Biochemist: The target is a THUMP domain-containing protein from Agaricomycetes: MPASESKDKKRSYDGSENKTKKKKFRSDGTSIWTRPHVDGPGVWASCVRGKEKGAVGELYDVFESLASEMWPEEKSNDVDGGSDSEDSSNQKNSCHFSLEEQIASEVSAIKRPKRETRFANCKTNTQCVVFISCKPPVDPVELVVRHIKNIQETGVTRTRFIHRLVPVSGSCTANPLQIQSLCCSIFEPFFAKHGDKKFTYKIEPRVRNHTTMDRMTIIQTVAQCIPEGHTVSLTEPEIFILVEVFKSTFGVSIVEDYYALAKFNVTELAQKFDATGEESRVHKVQQGDDSGNSK

The starting minibinder is: MIEMLMRFYKIIAEEDEDDEYVKEYGEKLSELVILYVEWQKKGGGGDEELEQAIEDTLKEVLALFFILLRRYRRRHGQ

Co-folded model of the target and the binder:
């Protein structure tokens, strides 16, 4: 039957993708979801020293929950003809051969890992610093923005060990040629999507533990990749070019409302709500005052 | 001139990146670099507001440069 090349599913797609992204379990217990180095789009996180594993776990929980809402997983199963399993009593034909493949498919689905993860921890080899790579269709910028907005609305961070998040839409080695290539690949689609609109922008660089390319040259290189016609604004930019350089890795993203989102500082947001959240609840209880008298 | 200002930043930042004057110089210099790249994209002229911003920012950078240069020379036995 497979000779008919229902090639869309079986063969080449699942095996090769999973194989290239999965790491074997190691005898030391290292998870197959831990990648040996920072790669791709993802999220940098600073965290409490010594709590890096806990921080990774917290981020997995938050990010998987958010991604399920924002990018619901397609049903990769076939149209489930399960609703018509009664037709098998009709025995239309060579069902034996078809049935055997159906059973194999169902058994294969049972043995499949419960979920393919869209997120992977990447080794940074540095205390207090974690990187979680993101798989399409997950957009790290949208992911982090949604999380921060949820915190601003509810006061609930869902994390204990996270200080700050920095999304990047891609990563590369920090050298001029690769930075130029990466920035162009990210900037060109963004600006093309907005047609003739000209933006005001600000570059927000952060360079840590990096000595081979000086900070000013990094900034200059990024600025050169921004298309003509856009204008730098130091006070009220419409967009922010976030540049994150850590050790030999460069990452970049384009973000709106960066300052209004507290520069993605989870700790600052949590402290802010601790100071006002109890007072707000008291006022809200008394604010059944639409029933009453205030005013 | 911008390249010379960038070289000086590299020298003093390696010595004391956390110094408040070094941070301020770095921040203003980065603003100047970006403005200059914008100016080059426009063919190097014809934008009076941009040229004024470059001039104003350069003045601030130079003021910090000379303050830091004096400190550097004093610290290194001048």
């Amino acid at each position: 039957m497979p000779a008919s090349e229902s090639k869309d599913k079986k063969r080449s797609y699942d095996g090769s993708e999973n194989k290239t992204k999965k790491k074997k379990f190691r005898s030391d217990g290292t998870s197959i979801w831990t990648r040996p180095h920072v790669d791709g789009p993802g999220v940098w996180a600073s965290c409490v020293r010594g709590k890096e594993k806990g921080a990774v776990g917290e981020l997995y929980d938050v990010f998987e929950s958010l991604a399920s809402e924002m990018w619901p997983e397609e049903k990769s199963n076939d149209v489930d003809g399960g609703s018509d399993s009664e037709d098998s009593s009709n025995q239309k034909n060579s069902c034996h051969f078809s049935l055997e493949e159906q059973i194999a498919s169902e058994v294969s689905a049972i043995k499949r890992p419960k979920r393919e993860t869209r997120f992977a921890n990447c080794k940074t080899n540095t205390q207090c610093v974690v990187f979680i790579s993101c798989k399409p269709p997950v957009d790290p910028v949208e992911l982090v923005v949604r999380h921060i907005k949820n915190i601003q609305e509810t006061g609930v961070t869902r994390t204990r060990f996270i200080h700050r998040l920095v999304p990047v839409s891609g990563s590369c080695t920090a050298n001029p040629l690769q930075i130029q290539s990466l920035c162009c690949s990210i900037f060109e689609p963004f600006f093309a999507k907005h047609g003739d609109k000209k933006f005001t922008y600000k570059i927000e660089p952060r360079v840590r533990n990096h000595t081979t390319m000086d900070r000013m040259t990094i900034i200059q290189t990024v600025a050169q990749c921004i298309p003509e016609g856009h204008t730098v604004s130091l006070t009220e930019p419409e967009i922010f070019i976030l540049v994150e350089v850590f050790k030999s890795t460069f990452g970049v993203s384009i973000v709106e409302d960066y300052y209004a989102l507290a520069k993605f500082n989870v700790t600052e947001l949590a402290q802010k709500f601790d100071a006002t959240g109890e007072e707000s609840r008291v006022h809200k209880v008394q604010q059944g005052d639409d029933s009453g008298n205030s005013k | 001139m911008i390249e010379m200002l960038m070289r000086f930043y590299k020298i003093i930042a390696e010595e004391d990146e956390d110094d408040e004057y070094v941070k301020e110089y770095g921040e203003k210099l980065s603003e100047l670099v970006i403005l200059y790249v914008e100016w080059q994209k426009k063919g190097g002229g014809g934008d009076e507001e941009l040229e004024q911003a470059i001039e104003d920012t350069l003045k601030e950078v130079l003021a910090l440069f000379f303050i830091l240069l004096r400190r550097y020379r004093r610290r290194h036995g001048q």

Structural biologist: Every structure and binding effect here comes from computation rather than experiment.

Biochemist: The binder's Met6, in helix 1, rests against the target's Met216. Does Met6→Arg weaken or strengthen binding?

Structural biologist: It strengthens predicted binding greatly, and this design becomes the incumbent. Arg6 keeps that contact and adds hydrogen bonds to the target's Thr217 and Gln220. Its long stem probably stands in for methionine while its tip reaches polar partners.

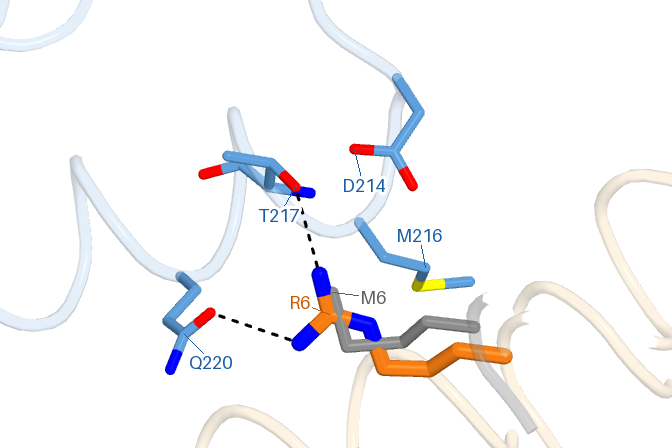
Met6→Arg near the target's Asp214, Met216, Thr217 and Gln220, with the old side chain gray, the new one orange and target residues blue. Each close-up shows one of several predicted models, with close polar atoms joined by dashes; the description keeps to bonds found in a majority of the models.

Biochemist: With Arg6 making those contacts, does Arg6→Asn leave affinity intact?

Structural biologist: No, predicted affinity drops sharply. Asn6 only grazes the target's Asp214 and Met216, and the binder shifts, taking its Tyr9, Leu29 and Ser30 off Met216. Asparagine is apparently too short to do arginine's job.

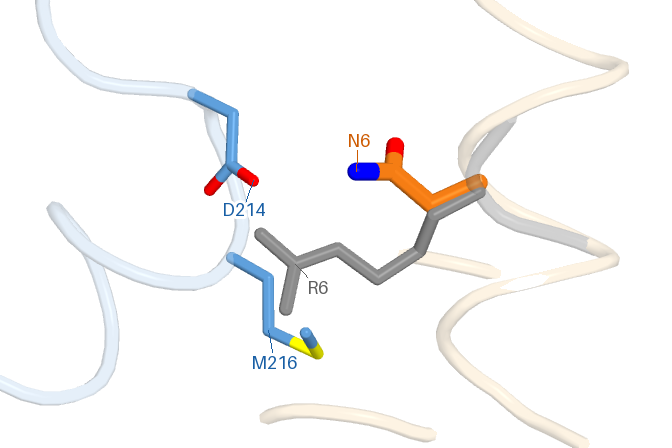
Arg6→Asn near the target's Asp214 and Met216, with the old binder overlaid on the new pose.

Biochemist: In helix 2, the binder's Leu29 also touches the target's Met216. I only have budget for improvements. Does Leu29→Val qualify?

Structural biologist: It doesn't; computed binding falls steeply. Valine still touches Met216, so the contacts don't explain this. Its shorter, branched shape may suit the helix less well.

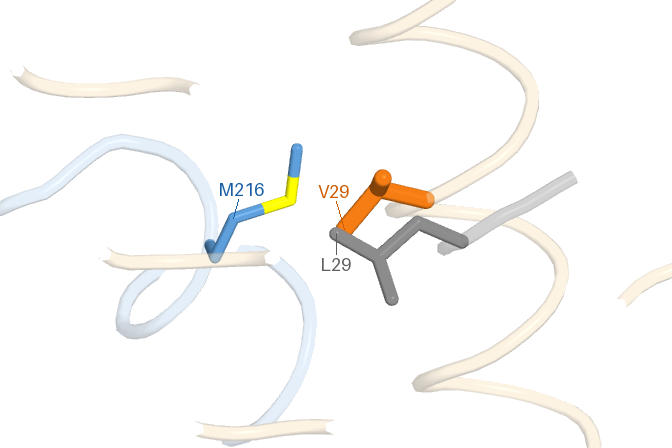
Leu29→Val beside the target's Met216.

Biochemist: The binder's Ile34, in helix 2, nestles among the target's Tyr201, Ile203, Ile219, Ala223 and Val232. Should I prioritize Ile34→Leu?

Structural biologist: No, predicted binding falls. Leucine keeps Ile203 and Val232 and picks up Lys202, but leaves the other partners, and the binder's Glu38 loses its hydrogen bond to Tyr201. Shape seems to matter in this hydrophobic patch between the target's strands and helix.

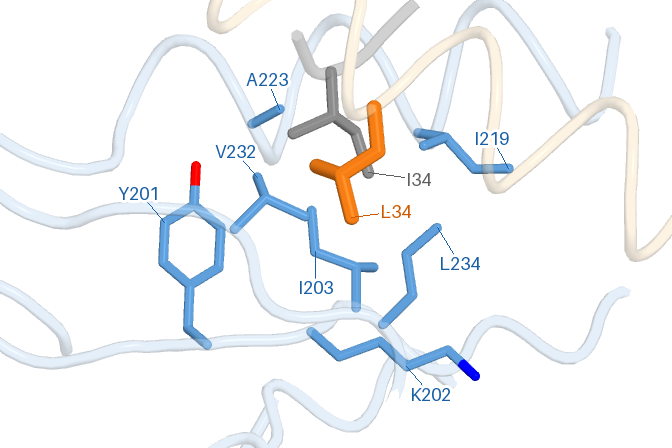
Ile34→Leu among the target's Tyr201, Lys202, Ile203, Ile219, Ala223, Val232 and Leu234.

Biochemist: The binder's Lys42 just brushes Glu228 in a target loop. What's your best estimate for Lys42→Gln?

Structural biologist: It weakens binding, by this estimate. Glutamine makes similarly marginal contact. Removing a positive charge near glutamate may cost some longer-range attraction.

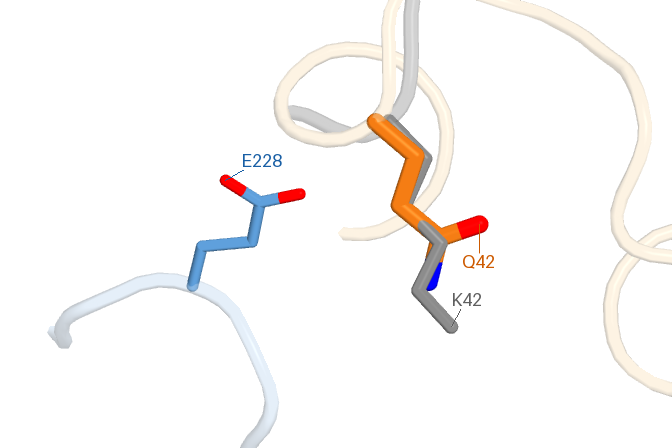
Lys42→Gln near the target's Glu228.

Biochemist: The binder's Glu31, in helix 2, lies against the target's Leu234. Does Glu31→Lys weaken or strengthen binding?

Structural biologist: It strengthens binding in the model, and joins Arg6 in the incumbent. Lys31 touches both Val232 and Leu234 on the target, and the binder's Glu27 now meets Leu234 too. Lysine's longer hydrocarbon stem plausibly covers these nonpolar residues better.

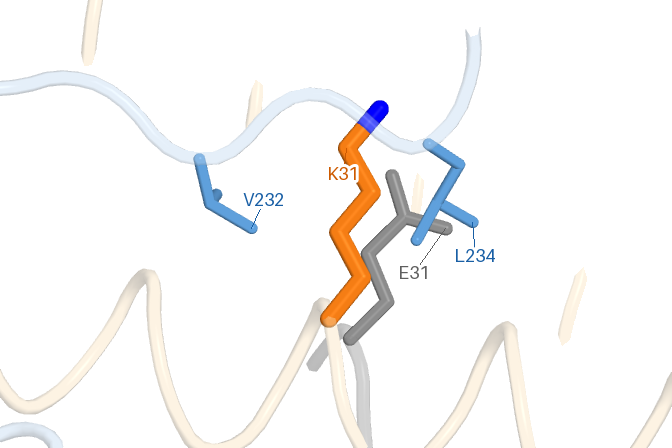
Glu31→Lys beside the target's Val232 and Leu234.

Biochemist: The binder's Gly26 hardly reaches the target's Met216. Does Gly26→Ser leave affinity intact?

Structural biologist: Yes, predicted affinity is about the same, so the incumbent stays. The target's Arg215 gains a hydrogen bond from Ser26 and a salt bridge with the binder's Glu17. Such bonds may only repay the cost of displacing water.

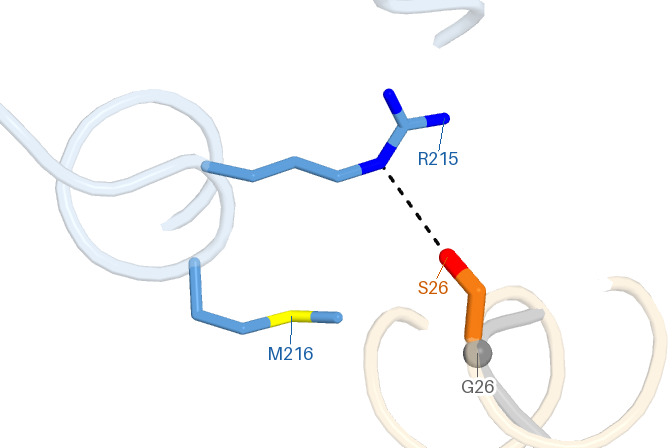
Gly26→Ser near the target's Arg215 and Met216.

Biochemist: Leu50, in the binder's helix 3, has no consistent target contact. Does Leu50→Phe earn a place in my budget?

Structural biologist: It doesn't; computed binding is flat. Phenylalanine also stays away from the target, which probably explains the indifference.

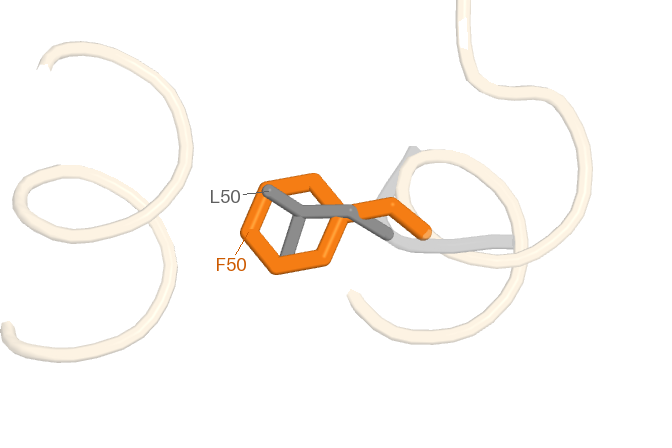
Leu50→Phe, with no target residue close enough to draw.

Biochemist: Val33, in the binder's helix 2, leans on the target's Gln220. Should I prioritize Val33→Ile?

Structural biologist: There's no particular reason to; predicted binding is essentially unchanged. Isoleucine keeps Gln220 and also reaches Met216. There seems to be room for the extra methyl group, but little reward.

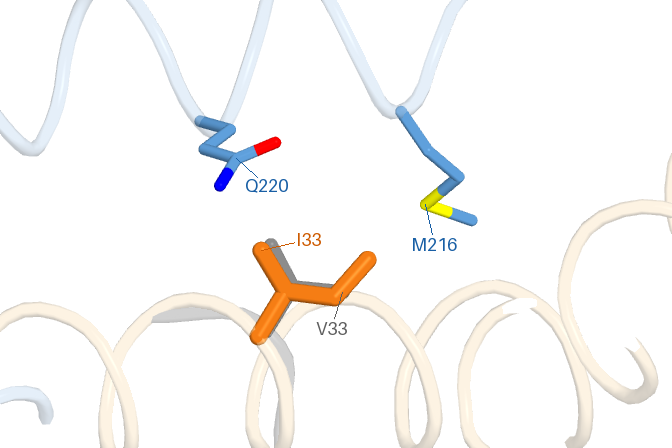
Val33→Ile beside the target's Met216 and Gln220.

Biochemist: In the incumbent, Arg6 has a salt bridge to the target's Asp214 alongside its Met216, Thr217 and Gln220 contacts. How would you estimate Arg6→Tyr?

Structural biologist: It weakens binding greatly, by this estimate. Tyrosine lies against the target's Asp214, Arg215 and Met216 and bonds to Arg215's backbone. However, arginine's salt bridge and hydrogen bonds vanish, and the binder's Tyr9 loses Arg215 and Met216. Bulk seems a poor substitute for that polar network.

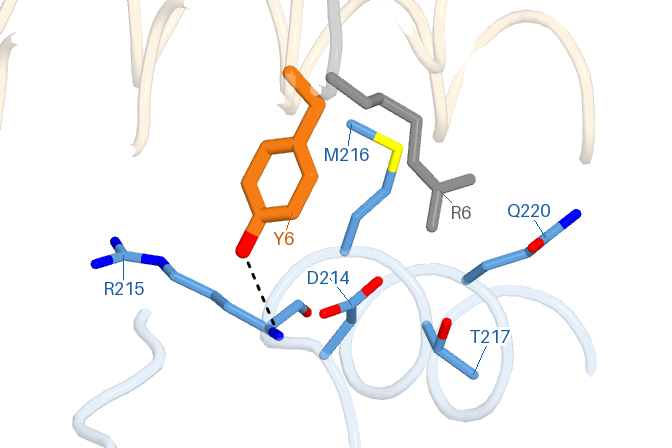
Arg6→Tyr near the target's Asp214, Arg215, Met216, Thr217 and Gln220.

Biochemist: The binder's Lys41, in helix 2, touches the target's Gln224 and hydrogen-bonds to the backbone of Ala223 and Ile226. Does Lys41→Arg weaken or strengthen binding?

Structural biologist: It weakens predicted binding. Arginine keeps those bonds, adds one to Gln224's backbone and touches Glu228. But the binder's Val37 leaves Ala223, its Glu27 leaves Leu234, and its Glu38 loses the bond to Tyr201. Fitting the larger tip at the end of the target's helix may disturb other contacts.

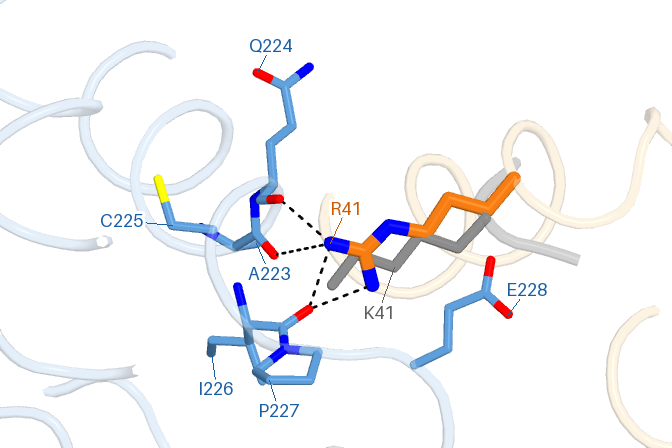
Lys41→Arg beside the target's Ala223 through Glu228.

Biochemist: The binder's Lys31 covers the target's Val232 and Leu234. Does Lys31→Pro leave affinity intact?

Structural biologist: No, modelled affinity drops heavily. Proline retains only Leu234, and salt bridges from the binder's Arg6 to Asp214 and Glu27 to Lys202 disappear. Lacking a backbone amide hydrogen, proline probably distorts helix 2.

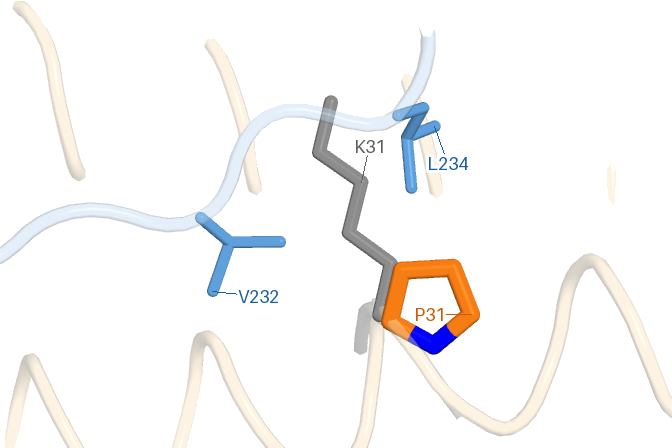
Lys31→Pro beside the target's Val232 and Leu234.

Biochemist: The binder's Leu35, on the same helix, sits against the target's Val232. Does Leu35→Phe qualify for my budget?

Structural biologist: It doesn't; predicted binding goes far down. The ring still touches Val232, but the binder's Glu38 loses its hold on Thr231 and the Val232 backbone. The added bulk likely crowds this edge of the site.

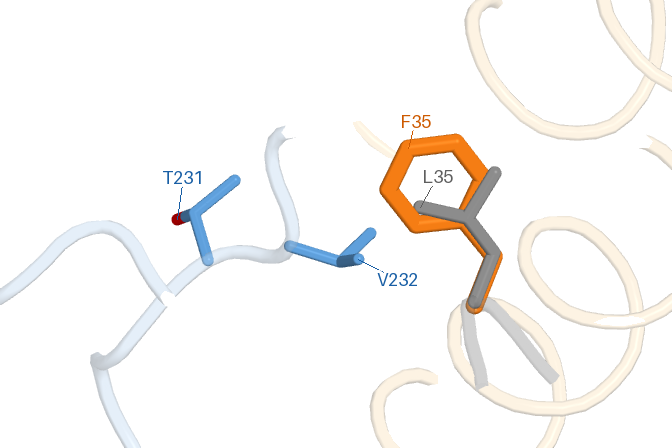
Leu35→Phe beside the target's Thr231 and Val232.

Biochemist: Ser30, in the binder's helix 2, tucks against the target's Met216 and Ile219. Should I prioritize Ser30→Asn?

Structural biologist: No, computed binding falls a long way. Asparagine keeps only Ile219, and the binder's Arg6 loses its bond to Gln220. A larger polar group probably fits badly against these hydrophobic neighbours.

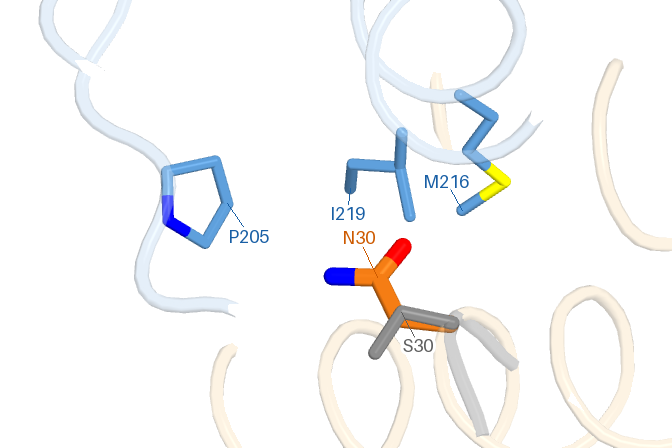
Ser30→Asn near the target's Pro205, Met216 and Ile219.

Biochemist: The binder's Arg6 engages the target's Asp214, Met216, Thr217 and Gln220. What's your estimate for the reversion Arg6→Met?

Structural biologist: It weakens binding, by this estimate. Only the Met216 contact survives, supporting the idea that arginine's charged tip matters with Lys31 present too.

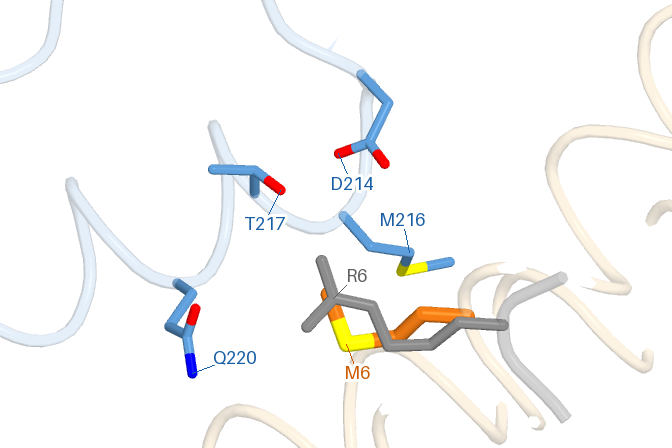
Arg6→Met near the target's Asp214, Met216, Thr217 and Gln220.

Biochemist: The binder's Glu38, in helix 2, touches the target's Thr231 and hydrogen-bonds to Tyr201 and the Val232 backbone. Does Glu38→Lys weaken or strengthen binding?

Structural biologist: It weakens predicted binding severely. Lysine trades those contacts for a bond to the target's His230 backbone, and the binder's Leu35 slips off Val232. The site appears to need a hydrogen-bond acceptor, which lysine's side chain cannot supply.

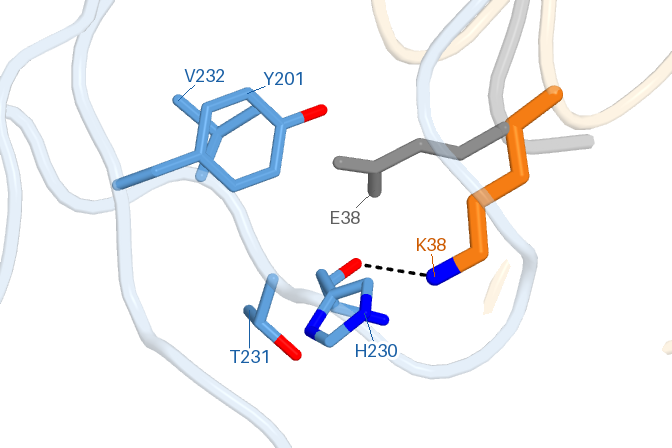
Glu38→Lys near the target's Tyr201, His230, Thr231 and Val232.

Biochemist: The binder's Leu29 rests on the target's Met216. Does Leu29→Asn leave affinity intact?

Structural biologist: No, predicted affinity drops sharply. Asparagine still touches Met216, but the binder's Ser30 no longer does, and its Arg6 loses the bond to Gln220. Since valine also fares badly, both leucine's shape and its hydrophobicity may matter.

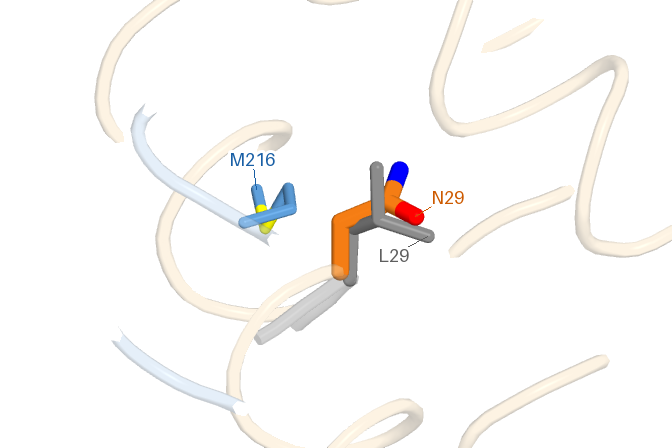
Leu29→Asn beside the target's Met216.

Biochemist: Which design comes out best?

Structural biologist: The one carrying Met6→Arg + Glu31→Lys, with a confidently modelled interface and far better predicted binding than the start: MIEMLRRFYKIIAEEDEDDEYVKEYGEKLSKLVILYVEWQKKGGGGDEELEQAIEDTLKEVLALFFILLRRYRRRHGQ

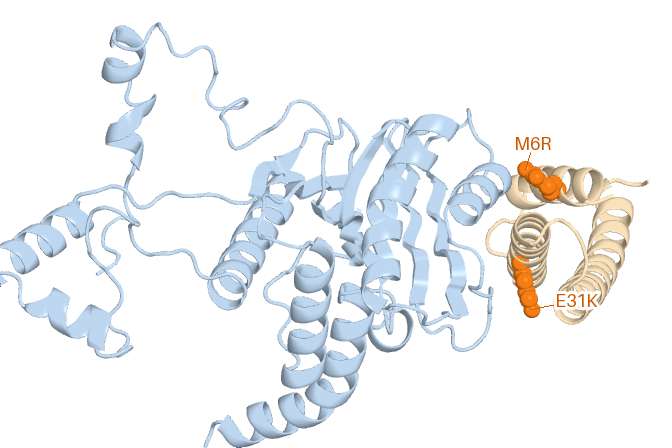
The whole final complex, with the target pale blue, the binder pale orange and side chains that differ from the start as orange spheres.

Biochemist: So what does this target want from a binder?

Structural biologist: The predictions favor a closely fitted helix 2 with polar anchors around it. The binder's Ile34 fills the central hydrophobic patch, Leu29 and a small Ser30 meet the target's Met216, and Leu35 and Lys31 cover its Val232. The binder's Tyr9 and Val37 also make contact, but no swap probes them.

For anchors, the predictions favor a long, positive Arg6 reaching the target's Asp214, Thr217 and Gln220, an accepting Glu38 facing Tyr201 and the Val232 backbone, and lysines at binder positions 41 and 42. Positions 26, 33 and 50 tolerate the swaps tried, without gain.

They argue against proline at binder position 31, added bulk at 30 or 35, and charge reversal at 38. Even conservative swaps at 29, 34 and 41 lower predicted binding, and a new contact is no promise of improvement, especially when established ones are lost.